# Editing an antibody against a Dickeya peptidylprolyl isomerase

The target, a Dickeya peptidylprolyl isomerase: MANTAAALHILVDTEQQATDILAQLEKGADFQQLAKKHSTCPSKRNGGDLGEFRKGDMVPDFDKAVFSCELLKPFGPVKTQFGYHIIKVLYRN

The starting antibody Fv: VH: QVQLVQSGAEVKKPGASVKVSCKAFGYTLDTYLIHWVRQAPGQGLEWVGWINTFRGETKYAQKFQGRVTMTRDTSISTAYMELSRLRSDDTAVYYCARVRGPLSLSTLAVWGQGTMVTVSS VL: DIQMTQSPSSVSASVGDRVTIACRASQDIGSELNWYQQRPGKAPQLLIYAADRLESGVPSRFSGSGSGTDFTLTINSLQPEDFATYYCQQGYSEPVTFGGGTKLEIK

HC and LC mark the antibody's heavy and light chains; residues without a chain label belong to the target. Numbering is sequential along each chain.

The site centres on a largely hydrophobic pocket of H9, M58, F62, F82 and H85, which holds HC L103. On one side, HC F54 rests against T40, C41 and P42, near the charged D13 and R45. On another, R54 through P60 face CDR-H3 and the light chain. All structures and outcomes here come from computer prediction, with nothing measured in a lab.

## Trial 1: HC T to P at position 53, R to K at 100, T to I at 107

Problem: How do these CDR-H2 and CDR-H3 edits compare with the start?

Solution: Predicted binding is much stronger, and all three carry forward. HC K100 still touches D57, giving up arginine's salt bridge but also its closeness to the positive R54. HC I107 gains contact with D57, while HC 53 stays off the target. Less repulsion and added packing may both contribute.

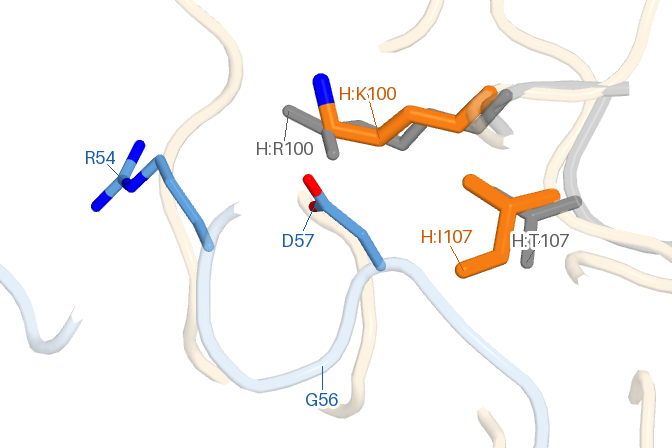
HC R to K at 100 and T to I at 107 near R54, G56 and D57, with old side chains gray, new ones orange and target residues blue. Only one of the repeated predictions is pictured each time, with dashes for its possible hydrogen bonds; only those that persist from model to model count as bonds in the text.

## Trial 2: HC F to Q at position 54, K to A at 100; LC E to F at 32

Problem: Does removing one aromatic ring and adding another help?

Solution: The variant falls far behind, with no reliable predicted placement. Losing HC F54's packing against T40 through P42 could be responsible, but the residues touching D57 and P60 change too.

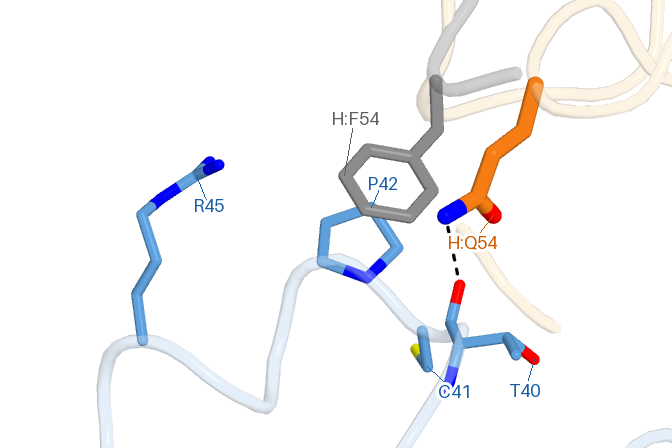
HC F to Q at 54, beside T40, C41 and P42.

## Trial 3: HC T to Y at position 31; LC E to Y at 32, A to H at 50

Problem: What do larger rings around the rim do?

Solution: They are predicted to be harmless, but bring no gain and are not kept. HC Y31 and LC Y32 hydrogen-bond to the backbones of P42 and M58 respectively, and LC H50 meets G56. Lost packing by HC K100 and HC P102 may offset these additions.

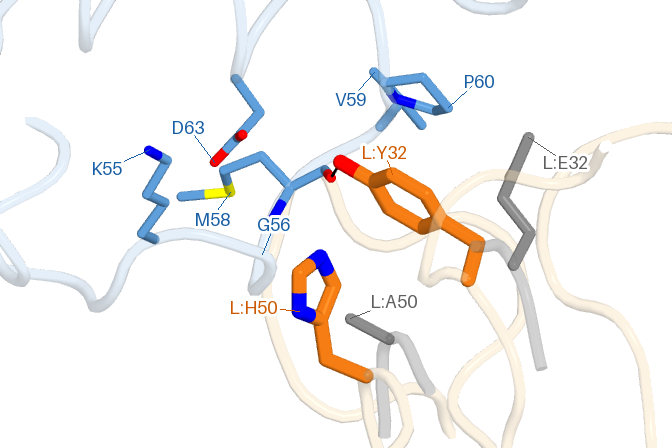
LC E to Y at 32 and A to H at 50, near G56, M58 and P60.

## Trial 4: HC D to Q at position 30

Problem: Can an amide replace this CDR-H1 acid?

Solution: This edit alone causes a large predicted loss. HC D30 forms a salt bridge with R45, which neutral glutamine cannot reproduce, plausibly explaining why no dependable complex emerges.

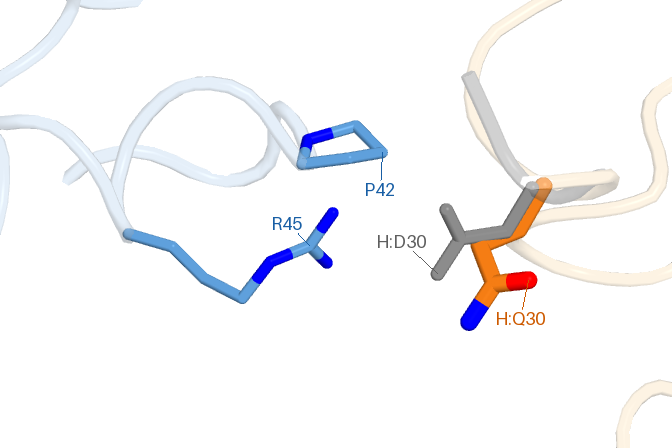
HC D to Q at 30, beside P42 and R45.

## Trial 5: HC P to E at position 102, I to T at 107; LC E to V at 32

Problem: What if CDR-H3 gains an acid and CDR-L1 sheds one?

Solution: Predicted binding is weaker. HC E102 trades proline's packing against L50 and M58 for a hydrogen bond to the S43 backbone, perhaps a poor exchange on a hydrophobic surface. HC T107 lets go of D57, and LC V32 only grazes P60.

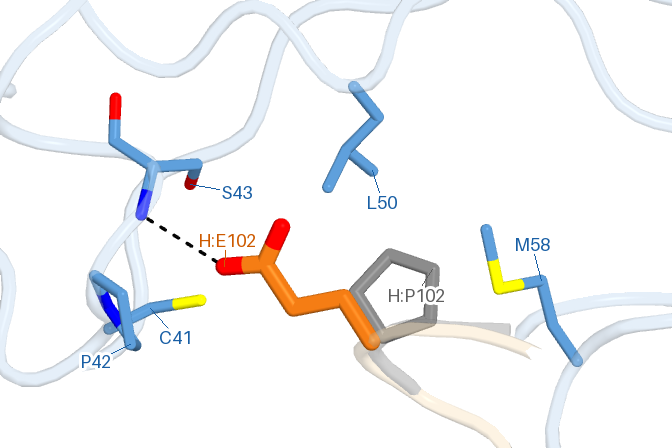
HC P to E at 102, near S43, L50 and M58.

## Trial 6: HC G to R at position 101, S to G at 104; LC Y to F at 49

Problem: How do edits around D57 fare?

Solution: Together they are predicted to be very harmful, leaving the placement uncertain. HC S104 and LC Y49, both hydrogen-bonded to D57, lose their hydroxyls, and arginine may crowd the space beside D57 and M58.

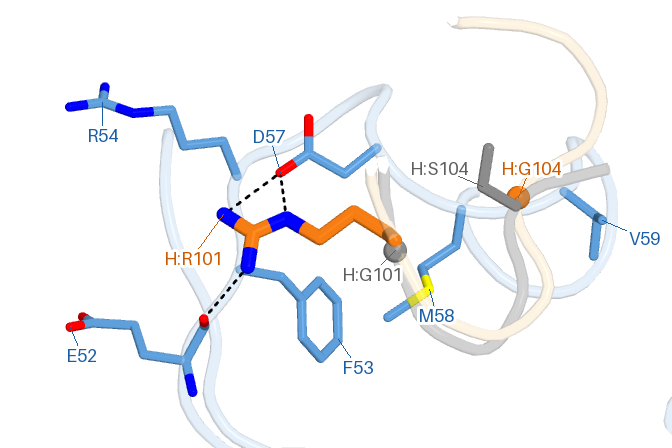
HC G to R at 101 and S to G at 104, near R54, D57 and M58.

## Trial 7: HC D to S at position 30

Problem: Does a small polar residue suit this spot?

Solution: Serine comes out far behind in the prediction, without a credible binding arrangement. Like glutamine, it lacks the charge to pair with R45, suggesting that polarity alone is insufficient.

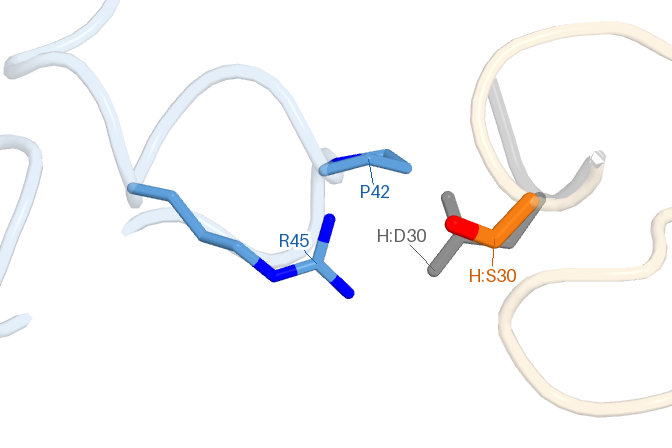
HC D to S at 30, beside P42 and R45.

## Trial 8: HC T to P at position 28, G to K at 101, L to T at 105

Problem: What follows from these CDR-H1 and CDR-H3 edits?

Solution: The predicted loss is large. HC K101 reaches F53, D57 and M58, and HC T105 keeps leucine's partners, while HC P28 loses a faint touch on R45 and HC P102 leaves L50 and M58. These contacts do not clearly explain the drop.

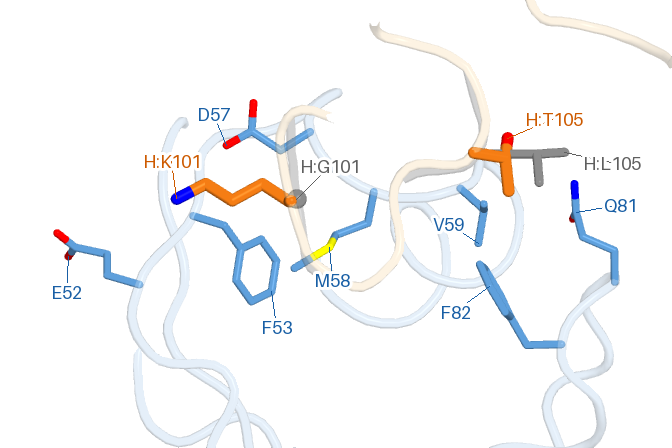
HC L to T at 105 and G to K at 101, near D57, M58, Q81 and F82.

## Trial 9: HC D to S at position 30, L to N at 105, I to L at 107

Problem: How does HC S30 fare alongside CDR-H3 edits?

Solution: Predicted binding is far weaker, with no settled orientation. Removing the R45 salt bridge could suffice, so the edits facing V59, Q81, F82 and D57 cannot be judged.

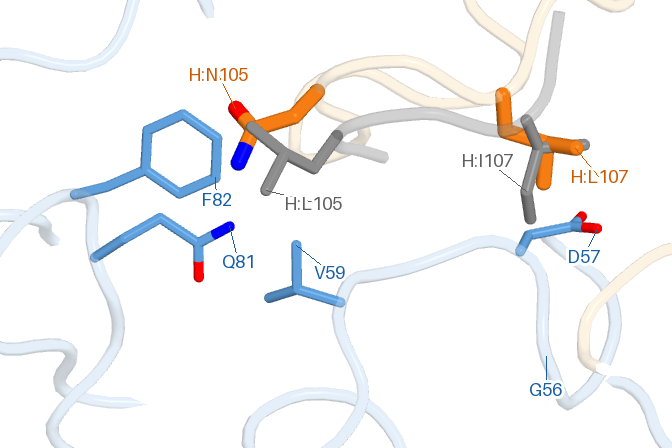
HC L to N at 105 and I to L at 107, near D57, V59, Q81 and F82.

## Trial 10: HC D to S at position 30, S to E at 104; LC R to L at 53

Problem: Does redistributing charge help?

Solution: This combination is predicted to be very harmful, and its geometry is unresolved. Replacing LC R53 removes a positive charge near R54 and K55, but the R45 bridge goes too, and HC E104 may repel D57.

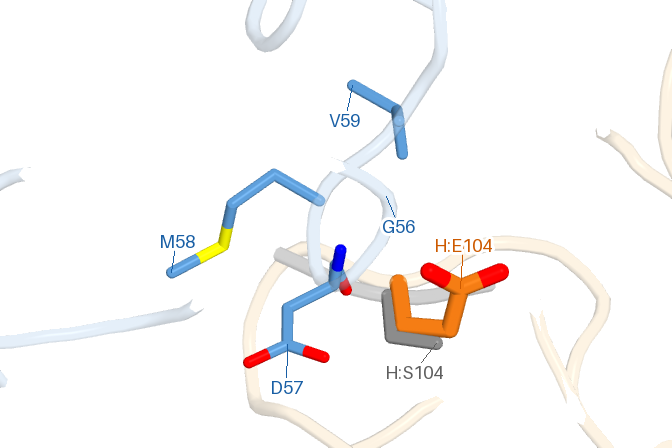
HC S to E at 104, near D57 and M58.

## Trial 11: HC L to D at position 103; LC A to P at 50, L to W at 54

Problem: What about editing the CDR-H3 tip together with CDR-L2?

Solution: A large predicted loss follows, with no trustworthy fit. Burying aspartate in leucine's hydrophobic pocket is probably costly, though the light-chain edits beside G56 and R54 may contribute.

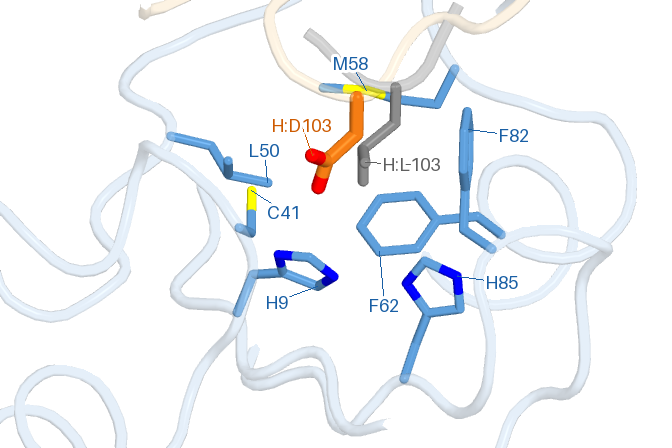
HC L to D at 103, among H9, M58, F62, F82 and H85.

## Trial 12: HC F to Y at position 54, S to R at 104; LC L to W at 54

Problem: How does the interface take larger side chains here?

Solution: Modelled binding is much weaker, and the antibody cannot be placed reliably. The original residues meet T40 through P42, D57 and R54 respectively; extra bulk could disturb any of these contacts.

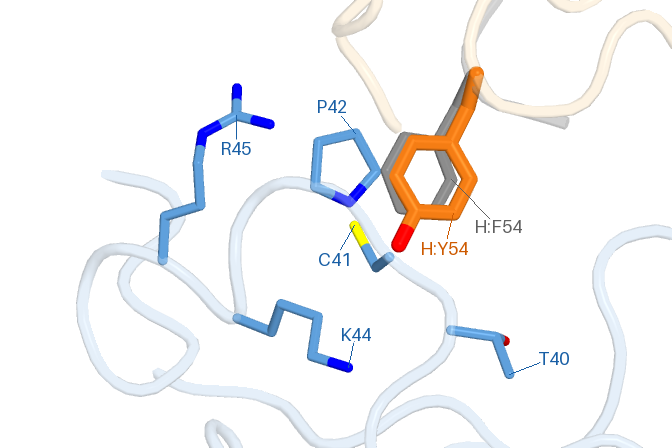
HC F to Y at 54, laid onto the earlier design's pose beside T40, C41 and P42.

## Trial 13: HC S to G at position 106, I to T at 107; LC E to V at 32

Problem: How does the interface take smaller side chains here?

Solution: The variant comes out ahead in the prediction and becomes the best design so far. LC V32 keeps contact with P60. HC T107 loses D57, but HC L33 gains F82 and LC Y92 gains a backbone hydrogen bond with Q81. Trial 5 shares two edits, so the difference points to keeping HC P102, adding HC G106, or both. The glycine has no steady contact and may act through loop shape.

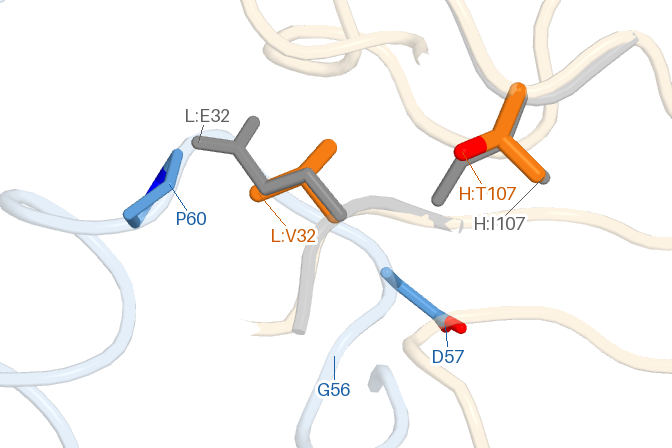
LC E to V at 32 and HC I to T at 107, near G56, D57 and P60.

## Trial 14: HC F to I at position 54, S to K at 104, L to Q at 105

Problem: Do an aliphatic HC 54 and a more polar CDR-H3 help?

Solution: The predicted loss is large, and no convincing complex forms. Isoleucine may fit T40 through P42 less well than a flat ring, lysine may crowd D57 through V59, and leucine's packing against Q81 is given up.

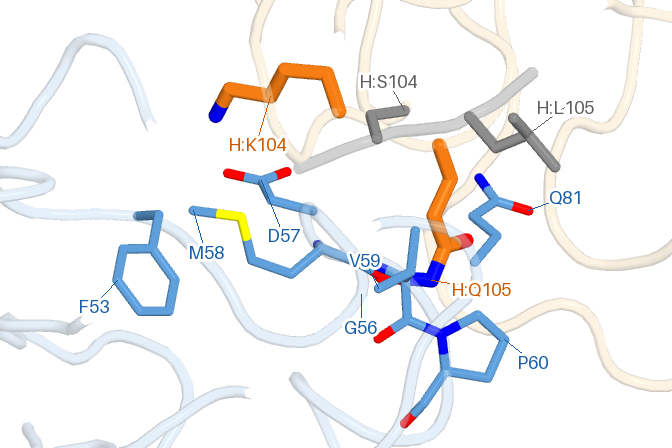
HC L to Q at 105 and S to K at 104, near D57, V59 and Q81.

## Trial 15: HC L to F at position 33, K to R at 100; LC V to N at 32

Problem: What happens when arginine returns alongside two CDR1 edits?

Solution: The design drops far behind in the prediction. HC R100 regains the D57 salt bridge but again approaches R54. HC F33 retains F82, while LC N32 only brushes P60. Repulsion and looser packing are both plausible causes.

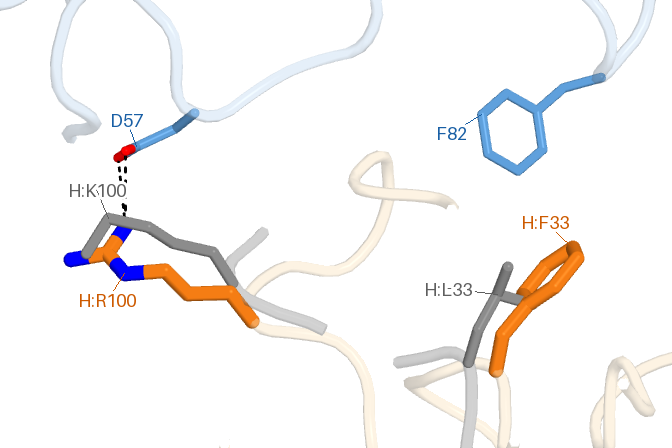
HC K to R at 100 and L to F at 33, with D57 and F82.

## Trial 16: HC D to W at position 30, G to R at 101, L to W at 103

Problem: Do bulky residues suit the pocket and its surroundings?

Solution: Expected binding is far weaker, with no clear docking position. The acid facing R45 disappears, tryptophan may overfill the pocket, and arginine may crowd D57 and M58.

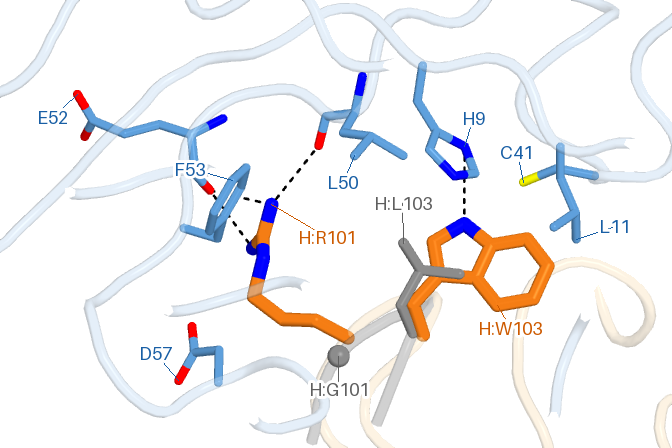
HC L to W at 103 and G to R at 101, near H9, L50, F53 and D57.

## Trial 17: HC G to A at position 101

Problem: What does one added methyl group do?

Solution: It is predicted to be helpful and is kept. Alanine packs against D57 and M58, which glycine only skims. Filling that gap or stiffening the loop may outweigh the contacts lost by HC K100 and HC P102.

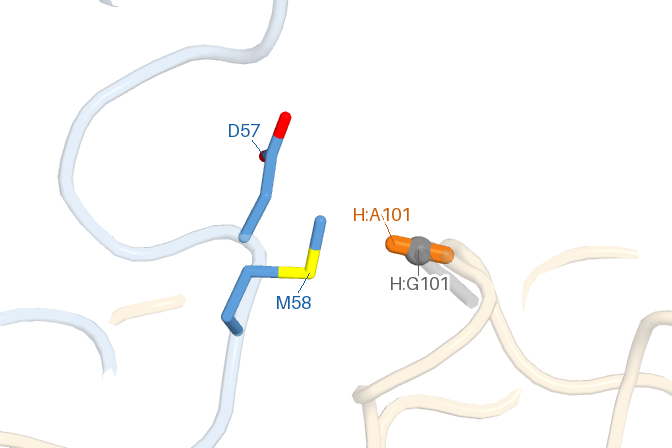
HC G to A at 101, beside D57 and M58.

## The overall best design

The best design combines trials 1, 13 and 17, and its predicted binding is far stronger than the start's. It carries HC P53, HC K100, HC A101, HC G106 and LC V32, with HC 107 back to threonine.

Its sequence: VH: QVQLVQSGAEVKKPGASVKVSCKAFGYTLDTYLIHWVRQAPGQGLEWVGWINPFRGETKYAQKFQGRVTMTRDTSISTAYMELSRLRSDDTAVYYCARVKAPLSLGTLAVWGQGTMVTVSS VL: DIQMTQSPSSVSASVGDRVTIACRASQDIGSVLNWYQQRPGKAPQLLIYAADRLESGVPSRFSGSGSGTDFTLTINSLQPEDFATYYCQQGYSEPVTFGGGTKLEIK

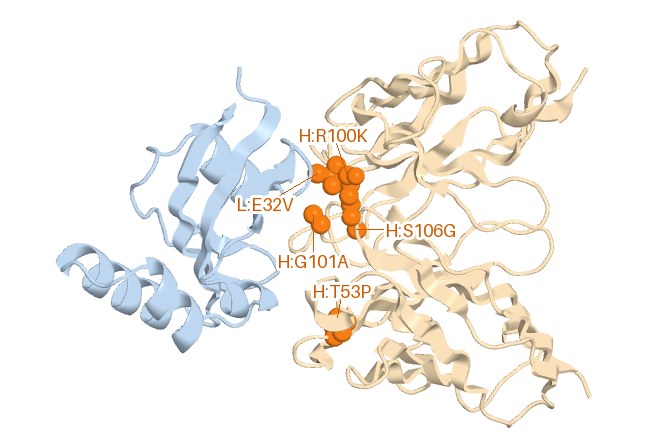
The final complex, with the target pale blue, the binder pale orange and side chains that differ from the start as orange spheres.

## What does this target want from a binder?

The predictions most clearly favor aspartate at HC 30, opposite R45, and alanine at HC 101, against D57 and M58. Single edits support both.

With less certainty, since the edits come in groups, they favor leucine at HC 103 in the pocket, phenylalanine at HC 54 against T40 through P42, proline at HC 102, a small serine at HC 104, leucine at HC 105 beside Q81, and lysine over arginine at HC 100. The modelled interface also uses HC R55's salt bridge with D13, LC Y49's hydrogen bond to D57, and LC V32 and LC Y92 against P60.

The predictions argue against neutralizing HC 30, putting charge or extra bulk in the pocket, and placing long, charged side chains at HC 101 or HC 104.